# Single replacements in a nanobody against an IS200-like transposase domain protein

The starting design was a nanobody modelled against a transposase IS200-like domain-containing protein from Bacillota. It sat across a target helix and the neighbouring strand, using its framework as well as its three complementarity-determining regions (CDRs).

Target sequence: MDNSYHRHNRRKYSLKVHIVLVTKYRKQLLKGSIADDVKQKIFDIANTRGYEIITMETDHMHFLISYDTTDRVCDIVKIVKQETTYYLWQKYGSFLSKQYWKKRIFWSDEYFACSIGEVSSATIQKYIESQG

Starting nanobody: QVQLQESGGGLVQAGGSLRLSCAASGSTVEGNVSTWYRQAPGKQREWVATMTPGGTTGYASSVEGRFTLSRDNAKNTVYLQMNSLKPEDTAVYYCNLNVNRVQYWGQGTQVTVSS

All structures and outcomes here were computed, and none rests on a binding measurement. Residues are numbered sequentially along each chain, not by an antibody scheme.

On the target helix, Phe43 lay against the binder's Trp47, Thr50 and Thr52. The binder's Gly54 and Thr56 hydrogen-bonded to the target strand from Glu52 to Ile54. Binder Tyr59, Ser61 and Glu64 met target Asp36 and Lys39 near one end of the helix, while binder Val33 and Arg101 reached the other end.

## Tyr59Arg

The first mutant placed arginine at CDR2 Tyr59, whose backbone hydrogen-bonded to target Lys39. The prediction was essentially unchanged, and the starting design was retained. The backbone bond survived, while the salt bridge from binder Glu64 to that lysine disappeared at little apparent cost.

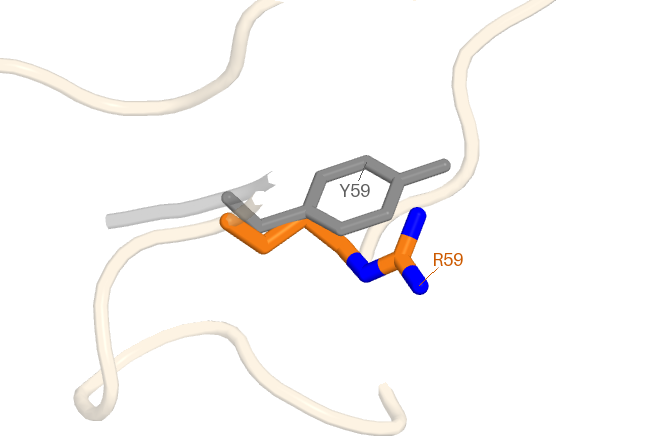
Tyr59Arg, with the old side chain gray and the new one orange; target residues, blue in close-ups, are too distant to appear here. Only one of the repeated predictions is pictured each time, with dashes for its possible hydrogen bonds; a bond that most other predictions lack is treated as absent in the text.

## Arg101Leu

Arg101 in CDR3, which hydrogen-bonded to the backbone of target Thr48 and lay against Thr48 and Arg49, became leucine. This was predicted to be harmful, and the mutant could not be placed reliably on the target. Leucine probably lacked the reach and hydrogen-bond donors needed here.

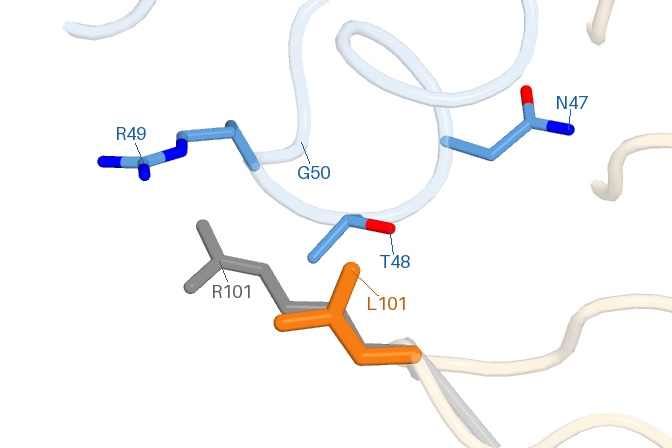
Arg101Leu laid onto the earlier pose, beside target Asn47, Thr48, Arg49 and Gly50.

## Thr56Arg

Arginine replaced CDR2 Thr56, which nestled against target Ile53 and Ile54 and hydrogen-bonded to their backbone. The mutant came out behind in the prediction, with no dependable binding arrangement. Threonine holds its hydroxyl close to the main chain, and a long, charged residue may not have fitted so near the strand.

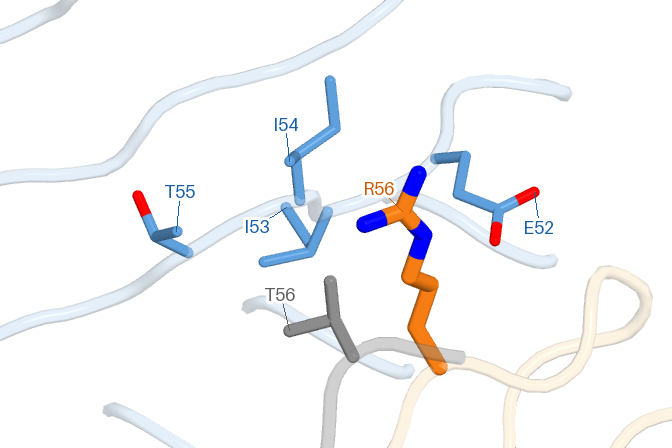
Thr56Arg beside target Glu52, Ile53, Ile54 and Thr55.

## Gln103Asn

Gln103 in CDR3, which had no consistent contact with the target, was shortened to asparagine. The replacement was predicted to be helpful and was carried forward in the best design so far. Asn103 made no lasting contact either, so the contacts did not explain the gain.

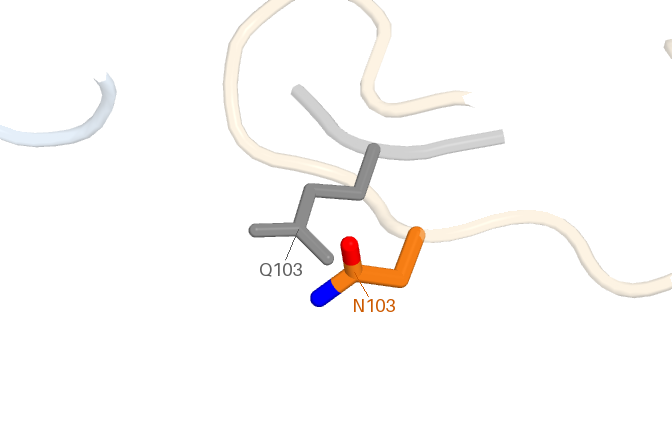
Gln103Asn, with no target residue near enough to be drawn.

## Val33Gln

In CDR1, Val33 rested against target Asn47 and was changed to glutamine. This was predicted to stabilize the complex greatly, and the mutant, still carrying Asn103, became the best design so far. Gln33 kept the contact with Asn47 and added a hydrogen bond to target Asp44. Its longer side chain probably suited this polar stretch of helix because it could deliver an amide to a carboxylate that valine could not engage.

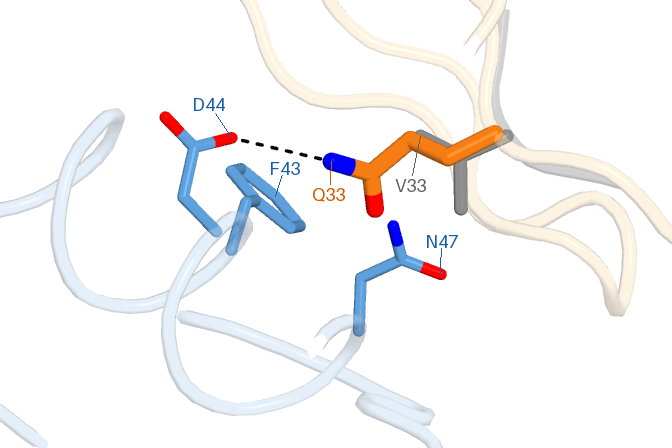
Val33Gln beside target Phe43, Asp44 and Asn47.

## Asn98Asp

In the best design so far, CDR3 Asn98 hydrogen-bonded to target Asn47. Replacing it with aspartate made little predicted difference, and the change was not kept. Asp98 retained the bond, as a carboxylate can accept one from an amide, although binder Thr56 lost its bond to target Ile54.

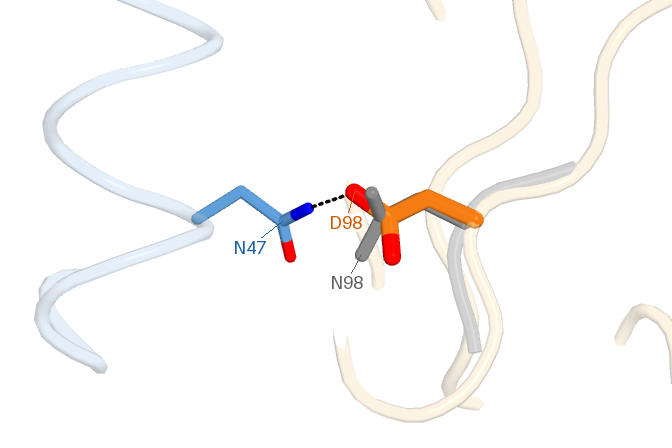
Asn98Asp beside target Asn47.

## Pro53Met

Methionine replaced CDR2 Pro53, which only grazed target Asn47 and Glu52. The change was predicted to destabilize the complex. Methionine made equally slight contact, and binder Thr56 no longer lay against target Ile54. Proline restricts the backbone, so its value may have been in shaping the loop.

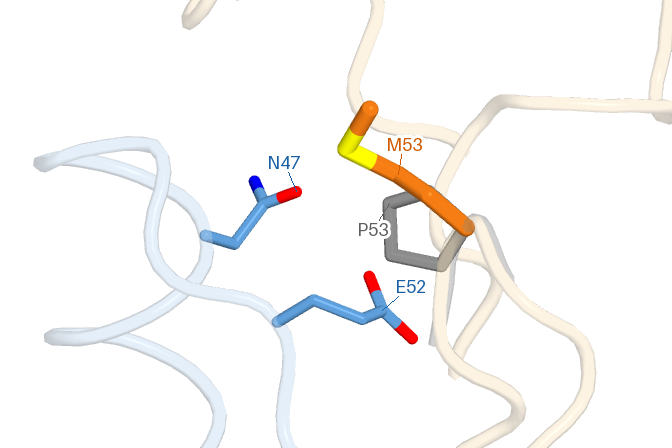
Pro53Met beside target Asn47 and Glu52.

## Asn98Ser

Binder Asn98, the hydrogen-bond partner of target Asn47, next became serine. The mutant came out level in the prediction and was not adopted. Serine also bonded to Asn47, suggesting that a small hydroxyl could stand in for the amide.

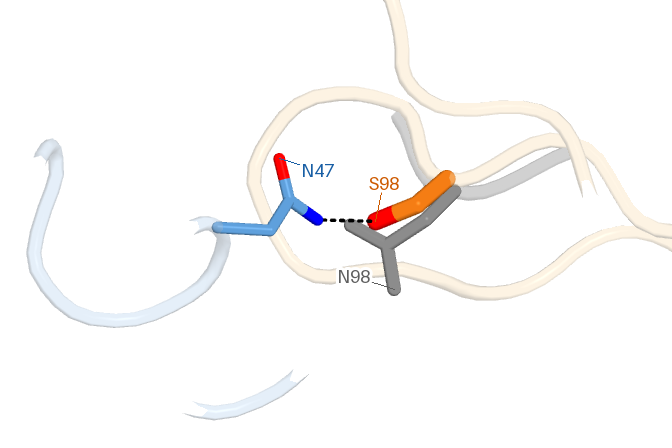
Asn98Ser beside target Asn47.

## Tyr59Val

Valine replaced binder Tyr59, which met target Lys39 through its backbone. This was predicted to be harmless but offered no gain, so tyrosine stayed. The bond persisted, as expected of a main-chain interaction, though packing between binder Thr56 and target Ile54 was lost.

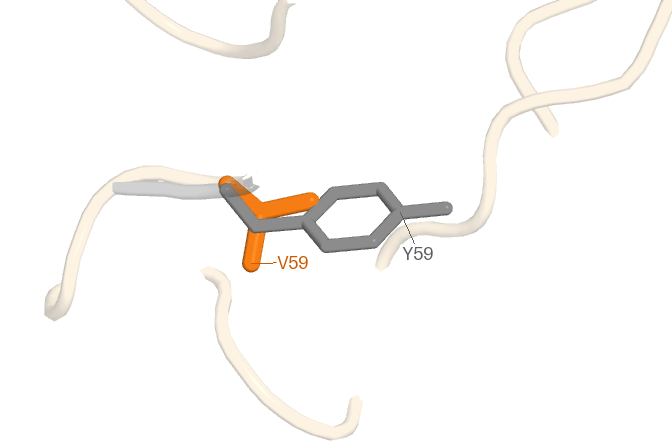
Tyr59Val, with no target residue close enough to appear.

## Gly54Asn

Gly54 in CDR2, whose backbone hydrogen-bonded to target Glu52, became asparagine. The prediction hardly moved, and glycine was retained. Asn54 lay against Glu52 and hydrogen-bonded to it and to the backbone of target Ile53. However, binder Thr52 lost its own bond to Glu52, and binder Thr56 its packing with target Ile54, so gains and losses may have cancelled.

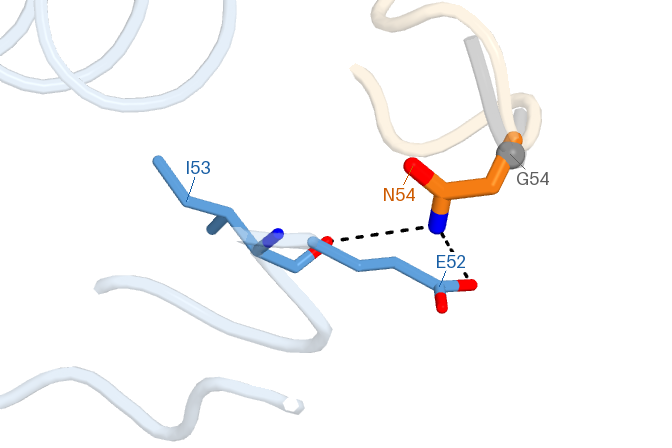
Gly54Asn beside target Glu52 and Ile53.

## Thr50Ser

Thr50 in CDR2, one of the residues against target Phe43, was trimmed to serine. The replacement was predicted to be neutral and was set aside. Serine still touched the ring, suggesting that the methyl group was dispensable, although binder Thr56 lost its hydrogen bond to target Ile54.

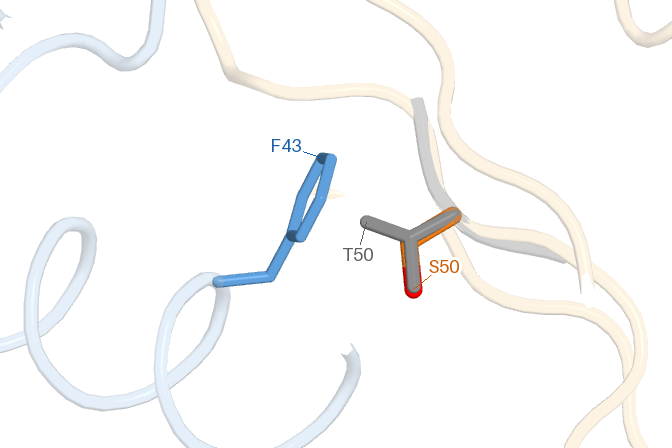
Thr50Ser beside target Phe43.

## Gly58Leu

Leucine replaced CDR2 Gly58, which made only glancing contact with target Phe43. The mutant came out far behind in the prediction. Leu58 pressed against target Phe43, Ile53 and Thr55, and the nanobody shifted. Binder Gln33 left target Asp44 and Asn47 for Glu52, binder Tyr37 engaged Asn47, and binder Trp47 lost target Asp36. The added bulk probably pushed the binder out of a more favorable position.

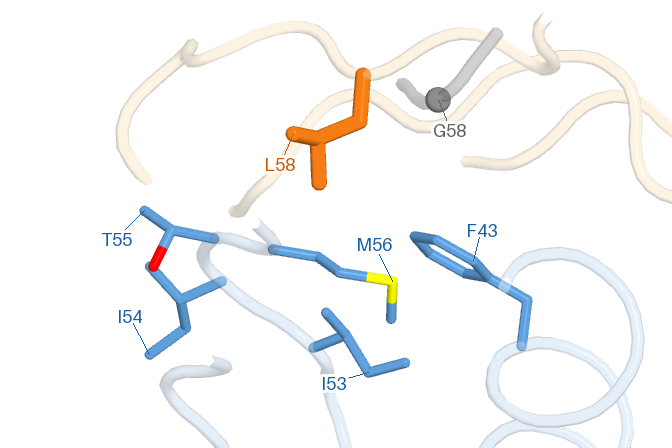
Gly58Leu beside target Phe43 and Ile53 through Met56.

## Thr57Val

Thr57 in CDR2, which just brushed target Phe43, was exchanged for the similarly shaped valine. No real change was predicted, and threonine stayed. Valine had no persistent target contact, suggesting that this side chain contributed little to the interface.

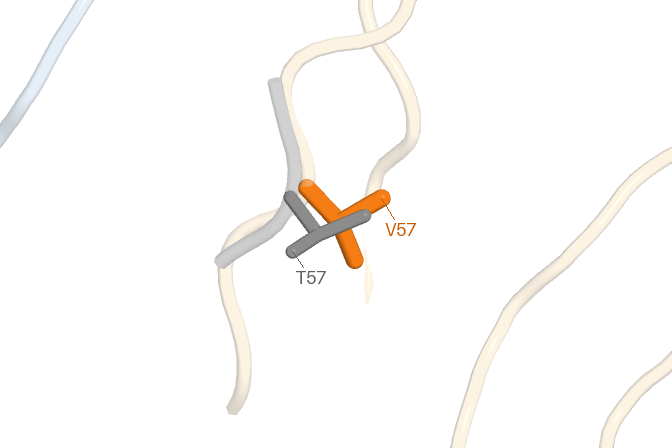
Thr57Val, with no target residue near enough to be shown.

## Asn98Val

Valine was also tried at binder Asn98, in place of the amide bonded to target Asn47. It was predicted to be harmless, though it was not kept. Valine made only faint contact with Asn47, and binder Arg101 lost its packing against target Thr48. The hydrogen bond that aspartate and serine had preserved therefore seemed unnecessary.

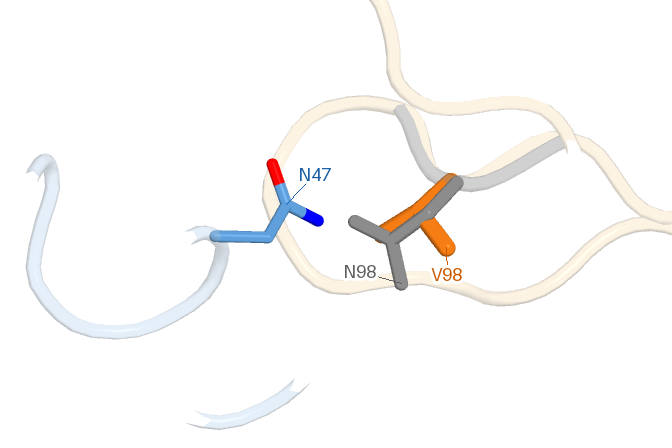
Asn98Val beside target Asn47.

## Tyr59Ser

Binder Tyr59, with its backbone bond to target Lys39, was reduced to serine. This mutant roughly tied with the best design so far and did not displace it. The bond remained, while binder Thr56 lost both its packing and its hydrogen bond with target Ile54. The tolerance of arginine, valine and serine suggested that position 59 worked mainly through its backbone.

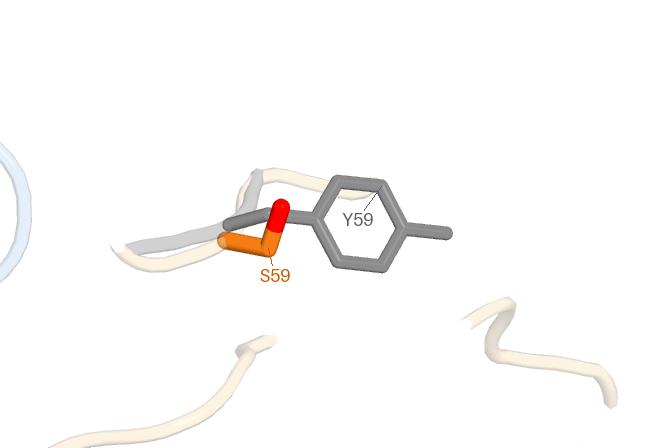
Tyr59Ser, with no target residue close enough to be drawn.

## Gly58Ala

Binder Gly58, at the edge of target Phe43, received a single methyl group by becoming alanine. The replacement was predicted to be harmful. Ala58 lay against the ring, and the nanobody again shifted. Binder Gln33 traded its earlier contacts for hydrogen bonds to target Asn47 and the backbone of target Tyr51. Binder Thr35 met Asn47, and binder Trp47 lost target Asp36. Apparently even a methyl group crowded this position, though at less cost than leucine.

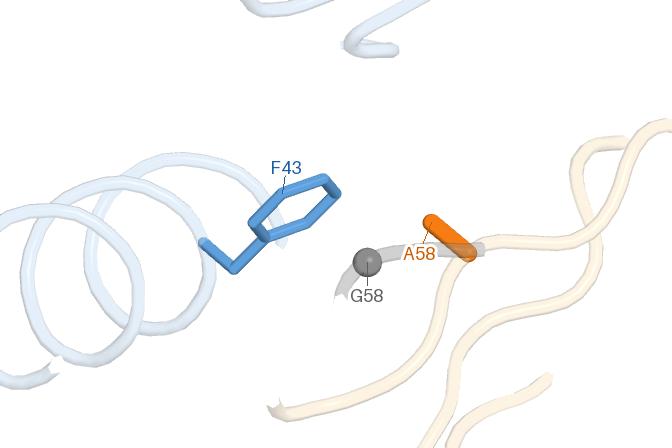
Gly58Ala beside target Phe43.

## Arg101Tyr

Tyrosine replaced binder Arg101, which lay against target Thr48 and bonded to its backbone. This was predicted to destabilize the complex severely, and no reliable placement emerged. Since neither leucine nor tyrosine could substitute, the site probably favored arginine's flexible reach and guanidinium group, which suits the exposed carbonyls at the end of a helix.

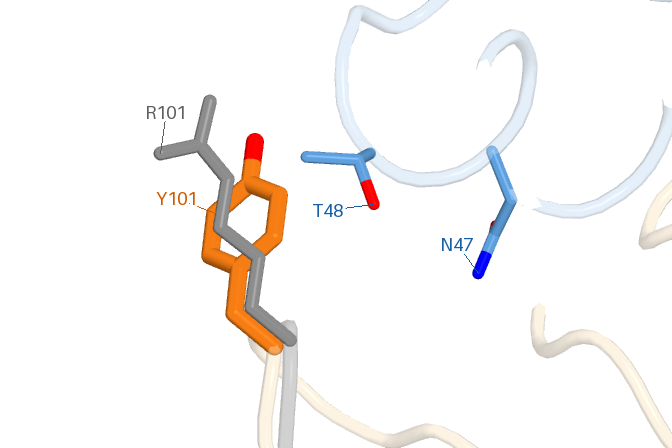
Arg101Tyr laid onto the earlier pose, beside target Asn47 and Thr48.

## Gln33Thr

Binder Gln33, which hydrogen-bonded to target Asp44 and rested on Asn47, became threonine. The mutant fell far behind in the prediction. Thr33 touched and hydrogen-bonded to Asn47, and binder Asn98 gained packing there, but the Asp44 bond was gone, as was the bond from binder Thr52 to target Glu52. Threonine is short and branched like the original valine, which suggested that polarity without reach was insufficient.

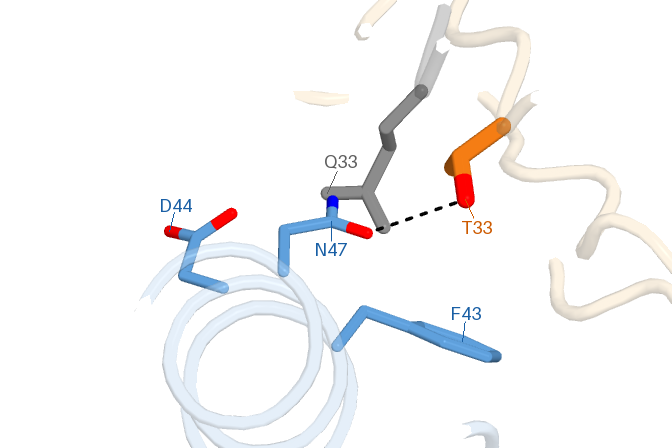
Gln33Thr beside target Phe43, Asp44 and Asn47.

## Val33Gln with Gln103Asn

The best design overall carried Val33Gln and Gln103Asn. It came out far ahead of the starting design in the prediction, although its interface was modelled with only moderate confidence.

Final nanobody: QVQLQESGGGLVQAGGSLRLSCAASGSTVEGNQSTWYRQAPGKQREWVATMTPGGTTGYASSVEGRFTLSRDNAKNTVYLQMNSLKPEDTAVYYCNLNVNRVNYWGQGTQVTVSS

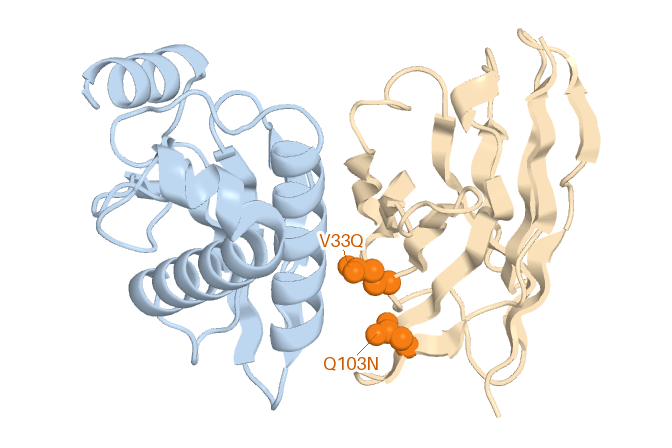
The final complex, with the target pale blue, the binder pale orange and the side chains of Gln33 and Asn103 as orange spheres.

The predictions favored a binder that surrounded target Phe43 closely, with Trp47, small side chains at positions 50 and 52, and glycine at 58. Around this centre they favored polar side chains of suitable length: Gln33 reaching target Asp44, Thr56 meeting the strand backbone, and Arg101 bonding to the backbone of target Thr48. Pro53 and Asn103 were also preferred in the binder, despite little or no direct contact. Framework Tyr37 bonded to target Gln40, and Ala60 and Ser61 met target Asp36, but these binder residues, like Trp47 and Thr52, were never varied.

Binder positions 50, 54, 57, 59 and 98 tolerated the replacements tried without benefiting from them. The changes to avoid, according to the predictions, were a short branched residue at 33, methionine at 53, arginine at 56, added bulk at 58, and leucine or tyrosine at 101.